The target is a bacterial protein containing a response regulatory domain. Its binding site spans helices, strands and loops, and mixes hydrophobic side chains with charged ones.

Target sequence: MNELSIILLVEDNPDDAELIQYAFEKADIRNPLVIVTDGDAAVDYIGRTGAYADRSGLPLPELILLDLKLPRRSGLEVLSFIRQHEPTRHTPVVVLTSSDQEADIRRSYERGANSFLVKPIGRDGLIDMARALKAYWIKLNHGVAL

The starting design is a three-helix minibinder of 88 residues: QFEELESLFEKFKEAFDNATEDNIDEILEKAKELNKEFQEFEIEIVKEYRKEREKEGGEEGASIQAQALLLFLLAHDLFRKLEEKRNQ

Co-folded model of the target and the binder:
């Protein structure tokens, strides 16, 4: 995963999306951040169908940040699609949601989520998350675990 | 709590480092159990964050989530590599 790799953010709240973009900027993450605002758009983007059919042959996301509370197709349904879709079945998915319910955490992991984060209140928590994501990419690029 | 998570990650890394063609099925079963423990730690981290947020602040809980995120993603990468090794 490098700085040209696409990060997909599935988030229907424009204020939260703006804060996440700000956090990425502050963490010096230069990857393209693609934002889709509902579950059907997420499936279409990942599947390269519908409005995104013209992306055939273009790269798919190498990291997905997924809110569970989405209009139309739910986040859990999007997660199931990602894991059933062969090109993305191994793509890291981080659930990033306002839900703090244990059942949502368990369902997310059962559906193949890699991590579950409750959205921090405020910018500093999001910057910390963005820095952790950057540290992950650095460790992968250098082939060193810790 | 975070120290326990780091210890669990080191066990996961050790399992990966010890994987061979002869023991890969045993190592994968151990890795599945460690992954379940990771998930239980995530639930506890979220519970602590919820408590801190309700009382004021929550800045420490948010920082712990971010630190744990790194370990969870690294563990996922190791688990995926174990599965690929088994399927070779």

All structures and binding outcomes here are computed, not measured. Each variant is made from the best design so far, called the parent, and its changes are carried forward only where stated.

## Variant 1: positions 53 and 65

With R to L at position 53 and Q to M at position 65, predicted binding is looser than the parent's. In a binder loop, R53 forms a salt bridge with target D100, whereas leucine only rests against target P120. On helix 3, Q65 hydrogen-bonds to the backbone of target V118, which methionine merely grazes. Either lost polar contact could be responsible.

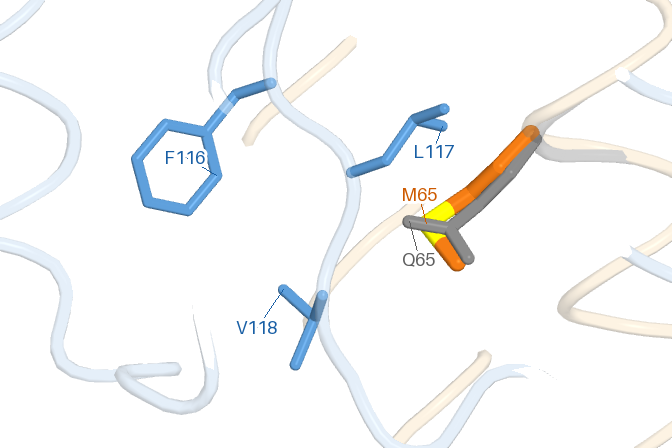
Q to M at position 65, with the old side chain gray, the new one orange, and target F116, L117 and V118 blue. Only one of the repeated predictions is pictured each time, with dashes for its possible hydrogen bonds; the discussion ignores those that don't recur across predictions.

## Variant 2: position 13

Swapped into the parent, K to F at position 13 is predicted to impair binding. This helix 1 residue trades a glancing contact with target A145 for packing against target V144. The contacts do not explain the loss.

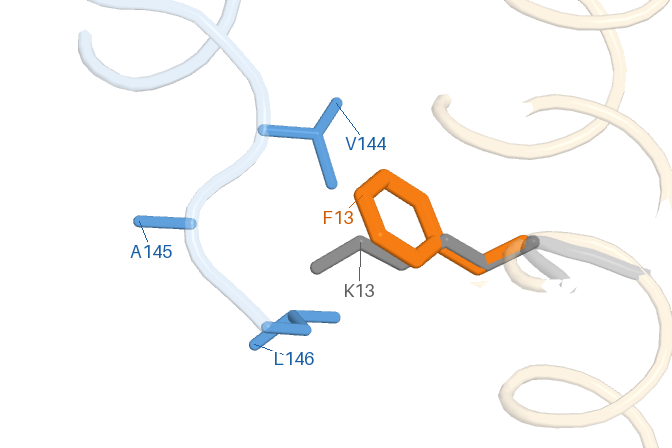
K to F at position 13, beside target V144, A145 and L146.

## Variant 3: position 42

Modeled here is E to R at position 42, which appears to weaken binding. On helix 2, the glutamate lies against target Y109 and F116, while arginine keeps only Y109. Binder Q39 also leaves Y109, and binder E40 loses its salt bridge to target R106. A longer, positive side chain may unsettle these neighbors.

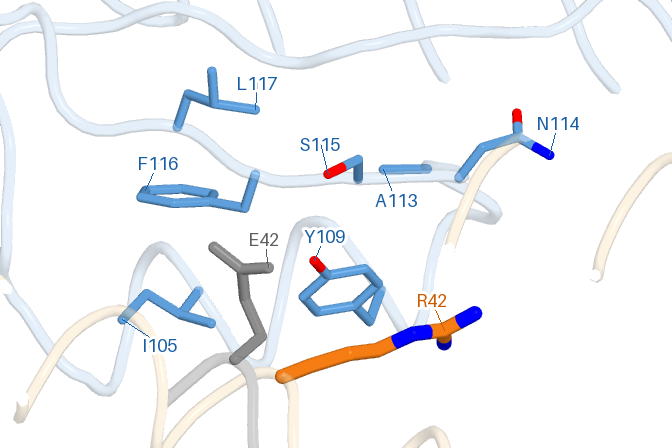
E to R at position 42, with target residues including Y109, S115 and F116.

## Variant 4: position 59

E to K at position 59 is predicted to be affinity-neutral. Neither side chain makes a lasting target contact from this spot on helix 3, which probably explains why the charge reversal is tolerated.

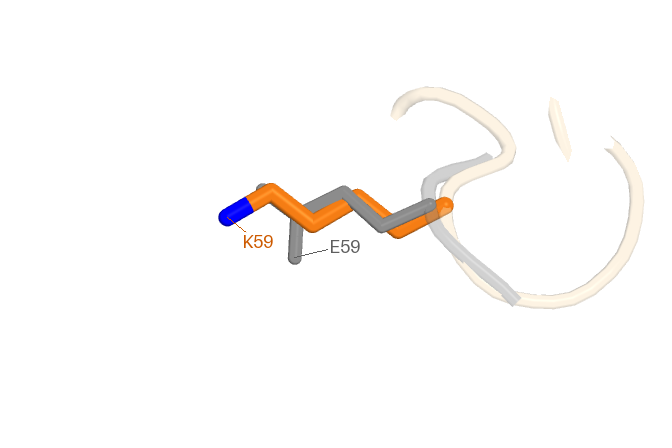
E to K at position 59, with no target residue near enough to show.

## Variant 5: position 42

With E to V at position 42, the binder is expected to hold more loosely than the parent. Valine keeps the packing against target Y109 and F116, so touching those rings seems insufficient. Binder E59 also comes near target D124, a possible source of repulsion.

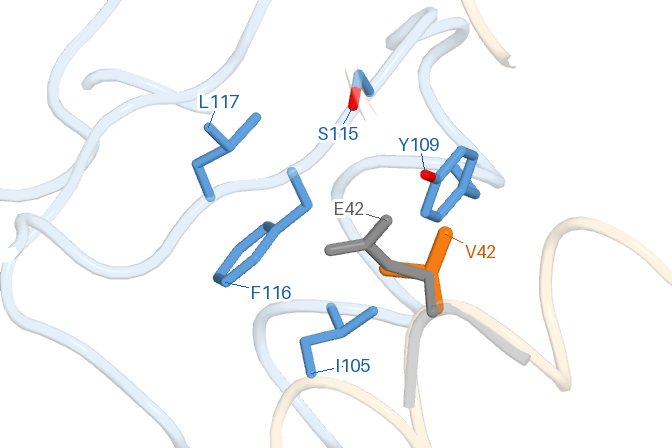
E to V at position 42, near target I105, Y109 and F116.

## Variant 6: positions 13 and 70

Introduced together, K to Q at position 13 and L to K at position 70 impair predicted binding. On helix 3, L70 lies against target A135, Y136 and K139. Lysine loses the K139 contact, perhaps because both are positive. Binder Q13 has no stable partner, and binder F9 leaves target L146. The effects of the two changes cannot be separated.

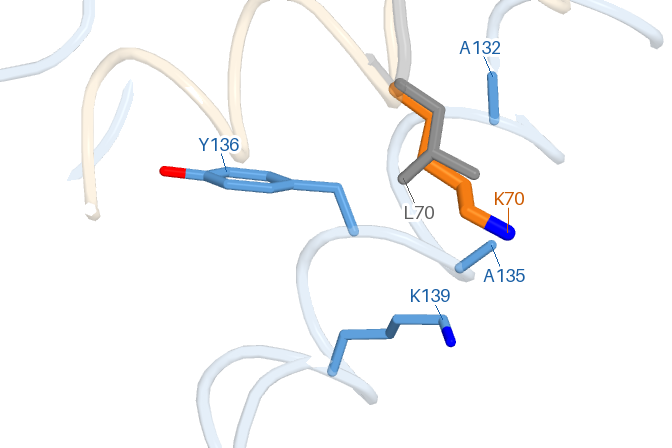
L to K at position 70, among target A132, A135, Y136 and K139.

## Variant 7: positions 54 and 72

This model combines E to G at position 54 with F to M at position 72, and predicted binding improves. In the binder loop, glycine brushes target I121, where glutamate had no lasting contact. On helix 3, phenylalanine's packing against target S115 gives way to light methionine contacts with target Y109, N114 and S115.

Binder E42 gives up its packing on the target's aromatic rings and hydrogen-bonds to S115, while binder I43 reaches Y109. Removing the bulky phenylalanine may allow this rearrangement, but neither change is tested alone. Both are carried forward in the new parent.

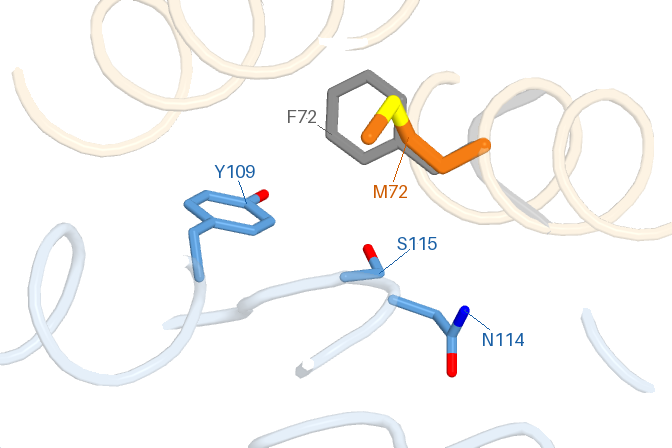
F to M at position 72, beside target Y109, N114 and S115.

## Variant 8: positions 42 and 70

E to L at position 42 with L to V at position 70 is predicted to be strongly affinity-reducing. The parent's E42 hydrogen-bonds to target Y109 and S115. Leucine touches both but cannot bond to their hydroxyl groups. The shorter valine at 70 meets target A132 instead of A135 and Y136. Both changes plausibly contribute.

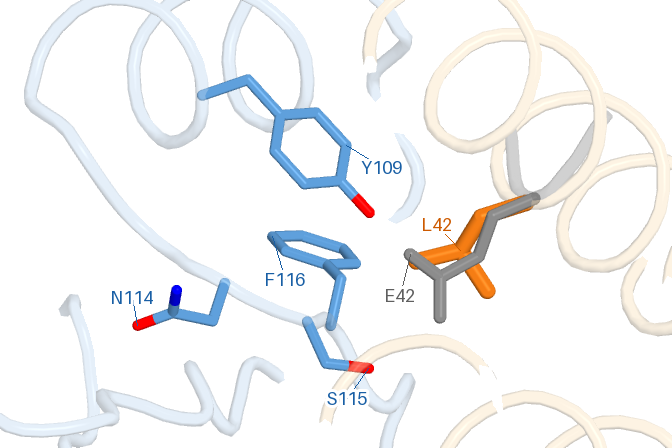
E to L at position 42, with target Y109, N114, S115 and F116.

## Variant 9: positions 47 and 53

With K to Y at position 47 and R to K at position 53, computed binding is looser than the parent's. On helix 2, tyrosine gains hydrogen bonds to the backbone of target S99 and E102 but forfeits the E102 salt bridge. Lysine at 53 loses arginine's contacts with target V118, I121 and the K119 backbone. Preserving a charge need not preserve its interactions.

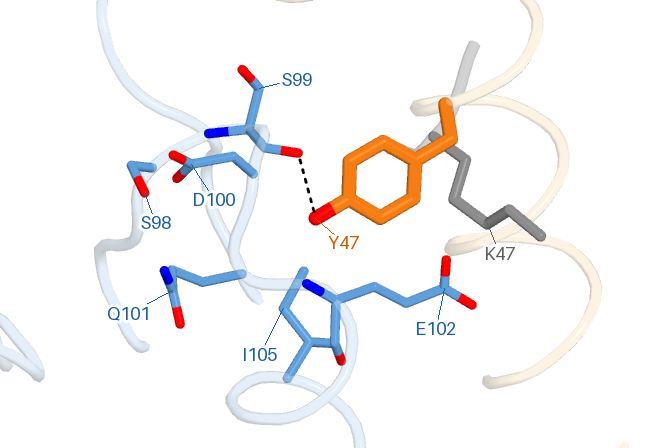
K to Y at position 47, near target S99, E102 and I105.

## Variant 10: positions 72 and 80

Placed in the parent, M to N at position 72 and R to D at position 80 are predicted to impair binding severely. Asparagine, like methionine, only skims the target. Farther along helix 3, R80 packs against and hydrogen-bonds to target H90, which the short aspartate scarcely reaches. That loss may matter, as may the lost packing of binder I43, V46 and Y49.

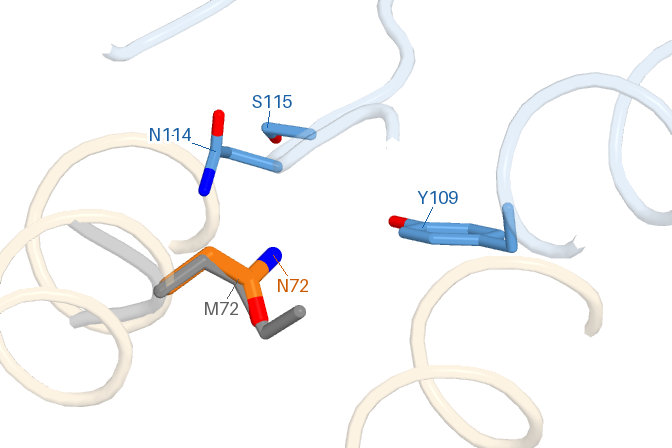
M to N at position 72, beside target Y109, N114 and S115.

## Variant 11: position 50

The change modeled is R to V at position 50, and it appears to enhance binding. On helix 2, arginine rests against target D100, while valine touches both D100 and the hydrophobic target V118. Binder R53 leaves target V118 and K119 and regains its salt bridge with D100. A compact nonpolar residue may suit V118 while freeing D100 for that pairing. This variant becomes the parent.

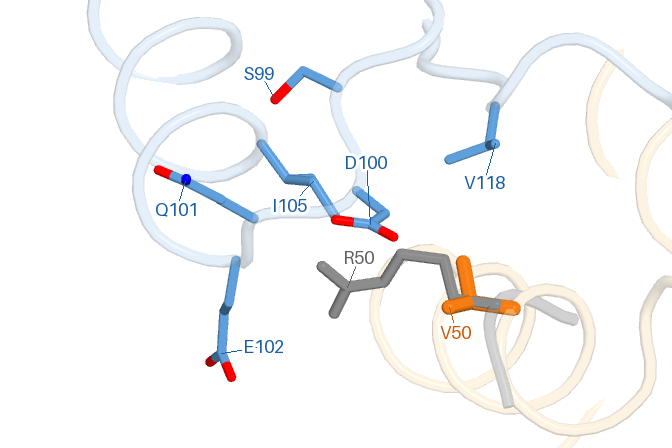
R to V at position 50, with target residues including D100, I105 and V118.

## Variant 12: position 77

D to W at position 77 is classed as neutral for predicted affinity. Both side chains lie against target L140 from helix 3, so the large ring finds no additional partner.

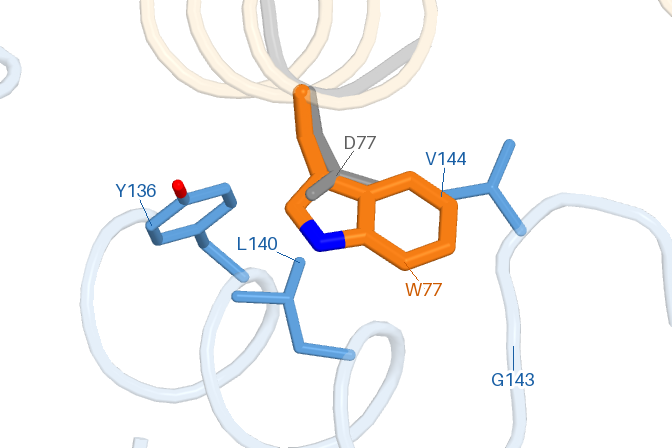
D to W at position 77, near target Y136, L140, G143 and V144.

## Variant 13: position 10

With E to Q at position 10, expected binding is on par with the parent's. This helix 1 position goes from no stable contact to grazing target L146, apparently too little to matter.

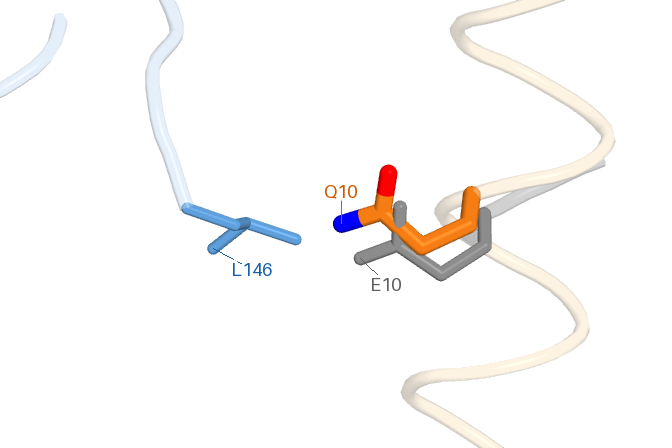
E to Q at position 10, beside target L146.

## Variant 14: position 73

Swapped into the parent, L to Y at position 73 sharply impairs predicted binding. From helix 3, leucine fits against target V94 and Y136. Tyrosine leaves V94 and meets target Y136, W137 and L140. The whole binder shifts, and its E42, I43 and V46 each lose packing, suggesting that the larger, more polar ring does not fit.

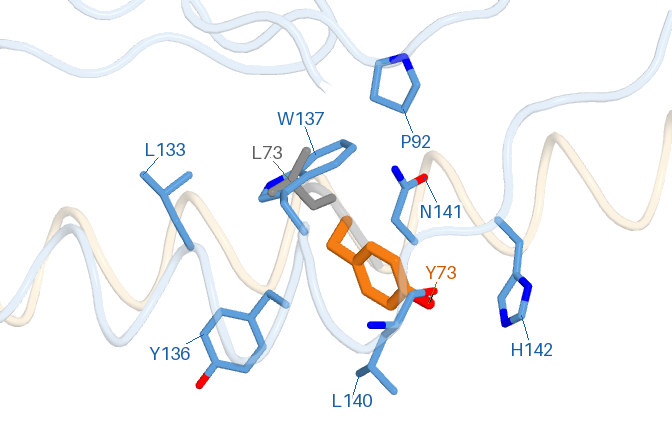
L to Y at position 73, among target residues including Y136, W137 and L140.

## Variant 15: position 42

Modeled here is E to F at position 42, which appears to weaken binding greatly. Glutamate hydrogen-bonds to target Y109, S115 and the F116 backbone, whereas phenylalanine only leans on F116. Despite its aromatic neighbors, this position seems to favor glutamate's size and hydrogen-bond acceptors.

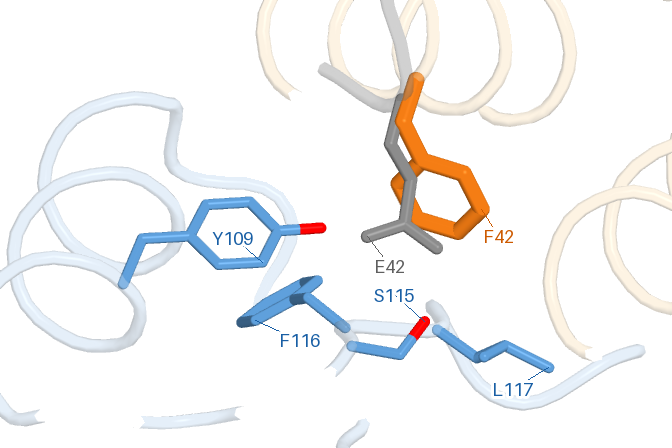
E to F at position 42, with target Y109, S115, F116 and L117.

## Variant 16: positions 9 and 71

F to I at position 9 with L to Y at position 71 is predicted to be affinity-reducing. On helix 1, isoleucine reaches target L146, which this parent's F9 does not hold. Position 71, on helix 3, has no lasting target contact either way. Packing increases elsewhere too, so the contacts leave the result unexplained.

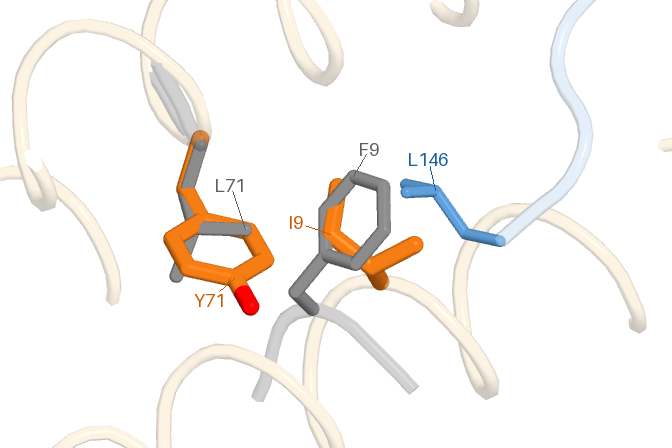
F to I at position 9 and L to Y at position 71, with target L146.

## What the target wants

The best design is variant 11, with predicted binding far better than the start's. It carries E to G at position 54, F to M at position 72 and R to V at position 50.

Final sequence: QFEELESLFEKFKEAFDNATEDNIDEILEKAKELNKEFQEFEIEIVKEYVKERGKEGGEEGASIQAQALLLMLLAHDLFRKLEEKRNQ

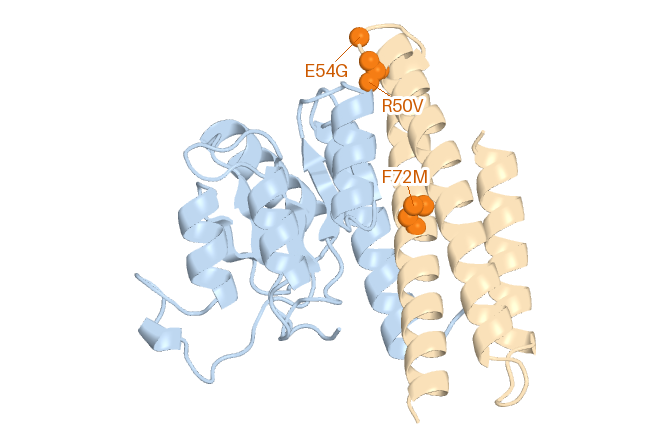
The final complex, with the target pale blue, the binder pale orange and the side chains that differ from the start as orange spheres.

The predictions favor hydrophobic packing from binder helices 2 and 3. Binder I43 and V46 cover target I105, Y109 and F116, and a small nonpolar residue at 50 joins binder Y49 against target V118. Binder leucines 69, 70, 73 and 74 cover the patch around target V94, L133 and Y136. Methionine at 72 and glycine at 54 are supported only as a pair.

They also favor specific polar partners, most clearly glutamate at 42, which outperforms every replacement tried. Binder E40, K47 and R53 form salt bridges with target R106, E102 and D100, respectively. Binder Q65 hydrogen-bonds to the backbone of target V118, and binder H76 and R80 engage target H90, though none of these residues is changed alone.

The predictions argue against a hydrophobic or positive residue at 42, tyrosine at 73 and phenylalanine at 13. Less directly, paired changes argue against replacing leucine at 70 or giving up those polar partners. Extra contacts near the target's C-terminus bring no predicted gain.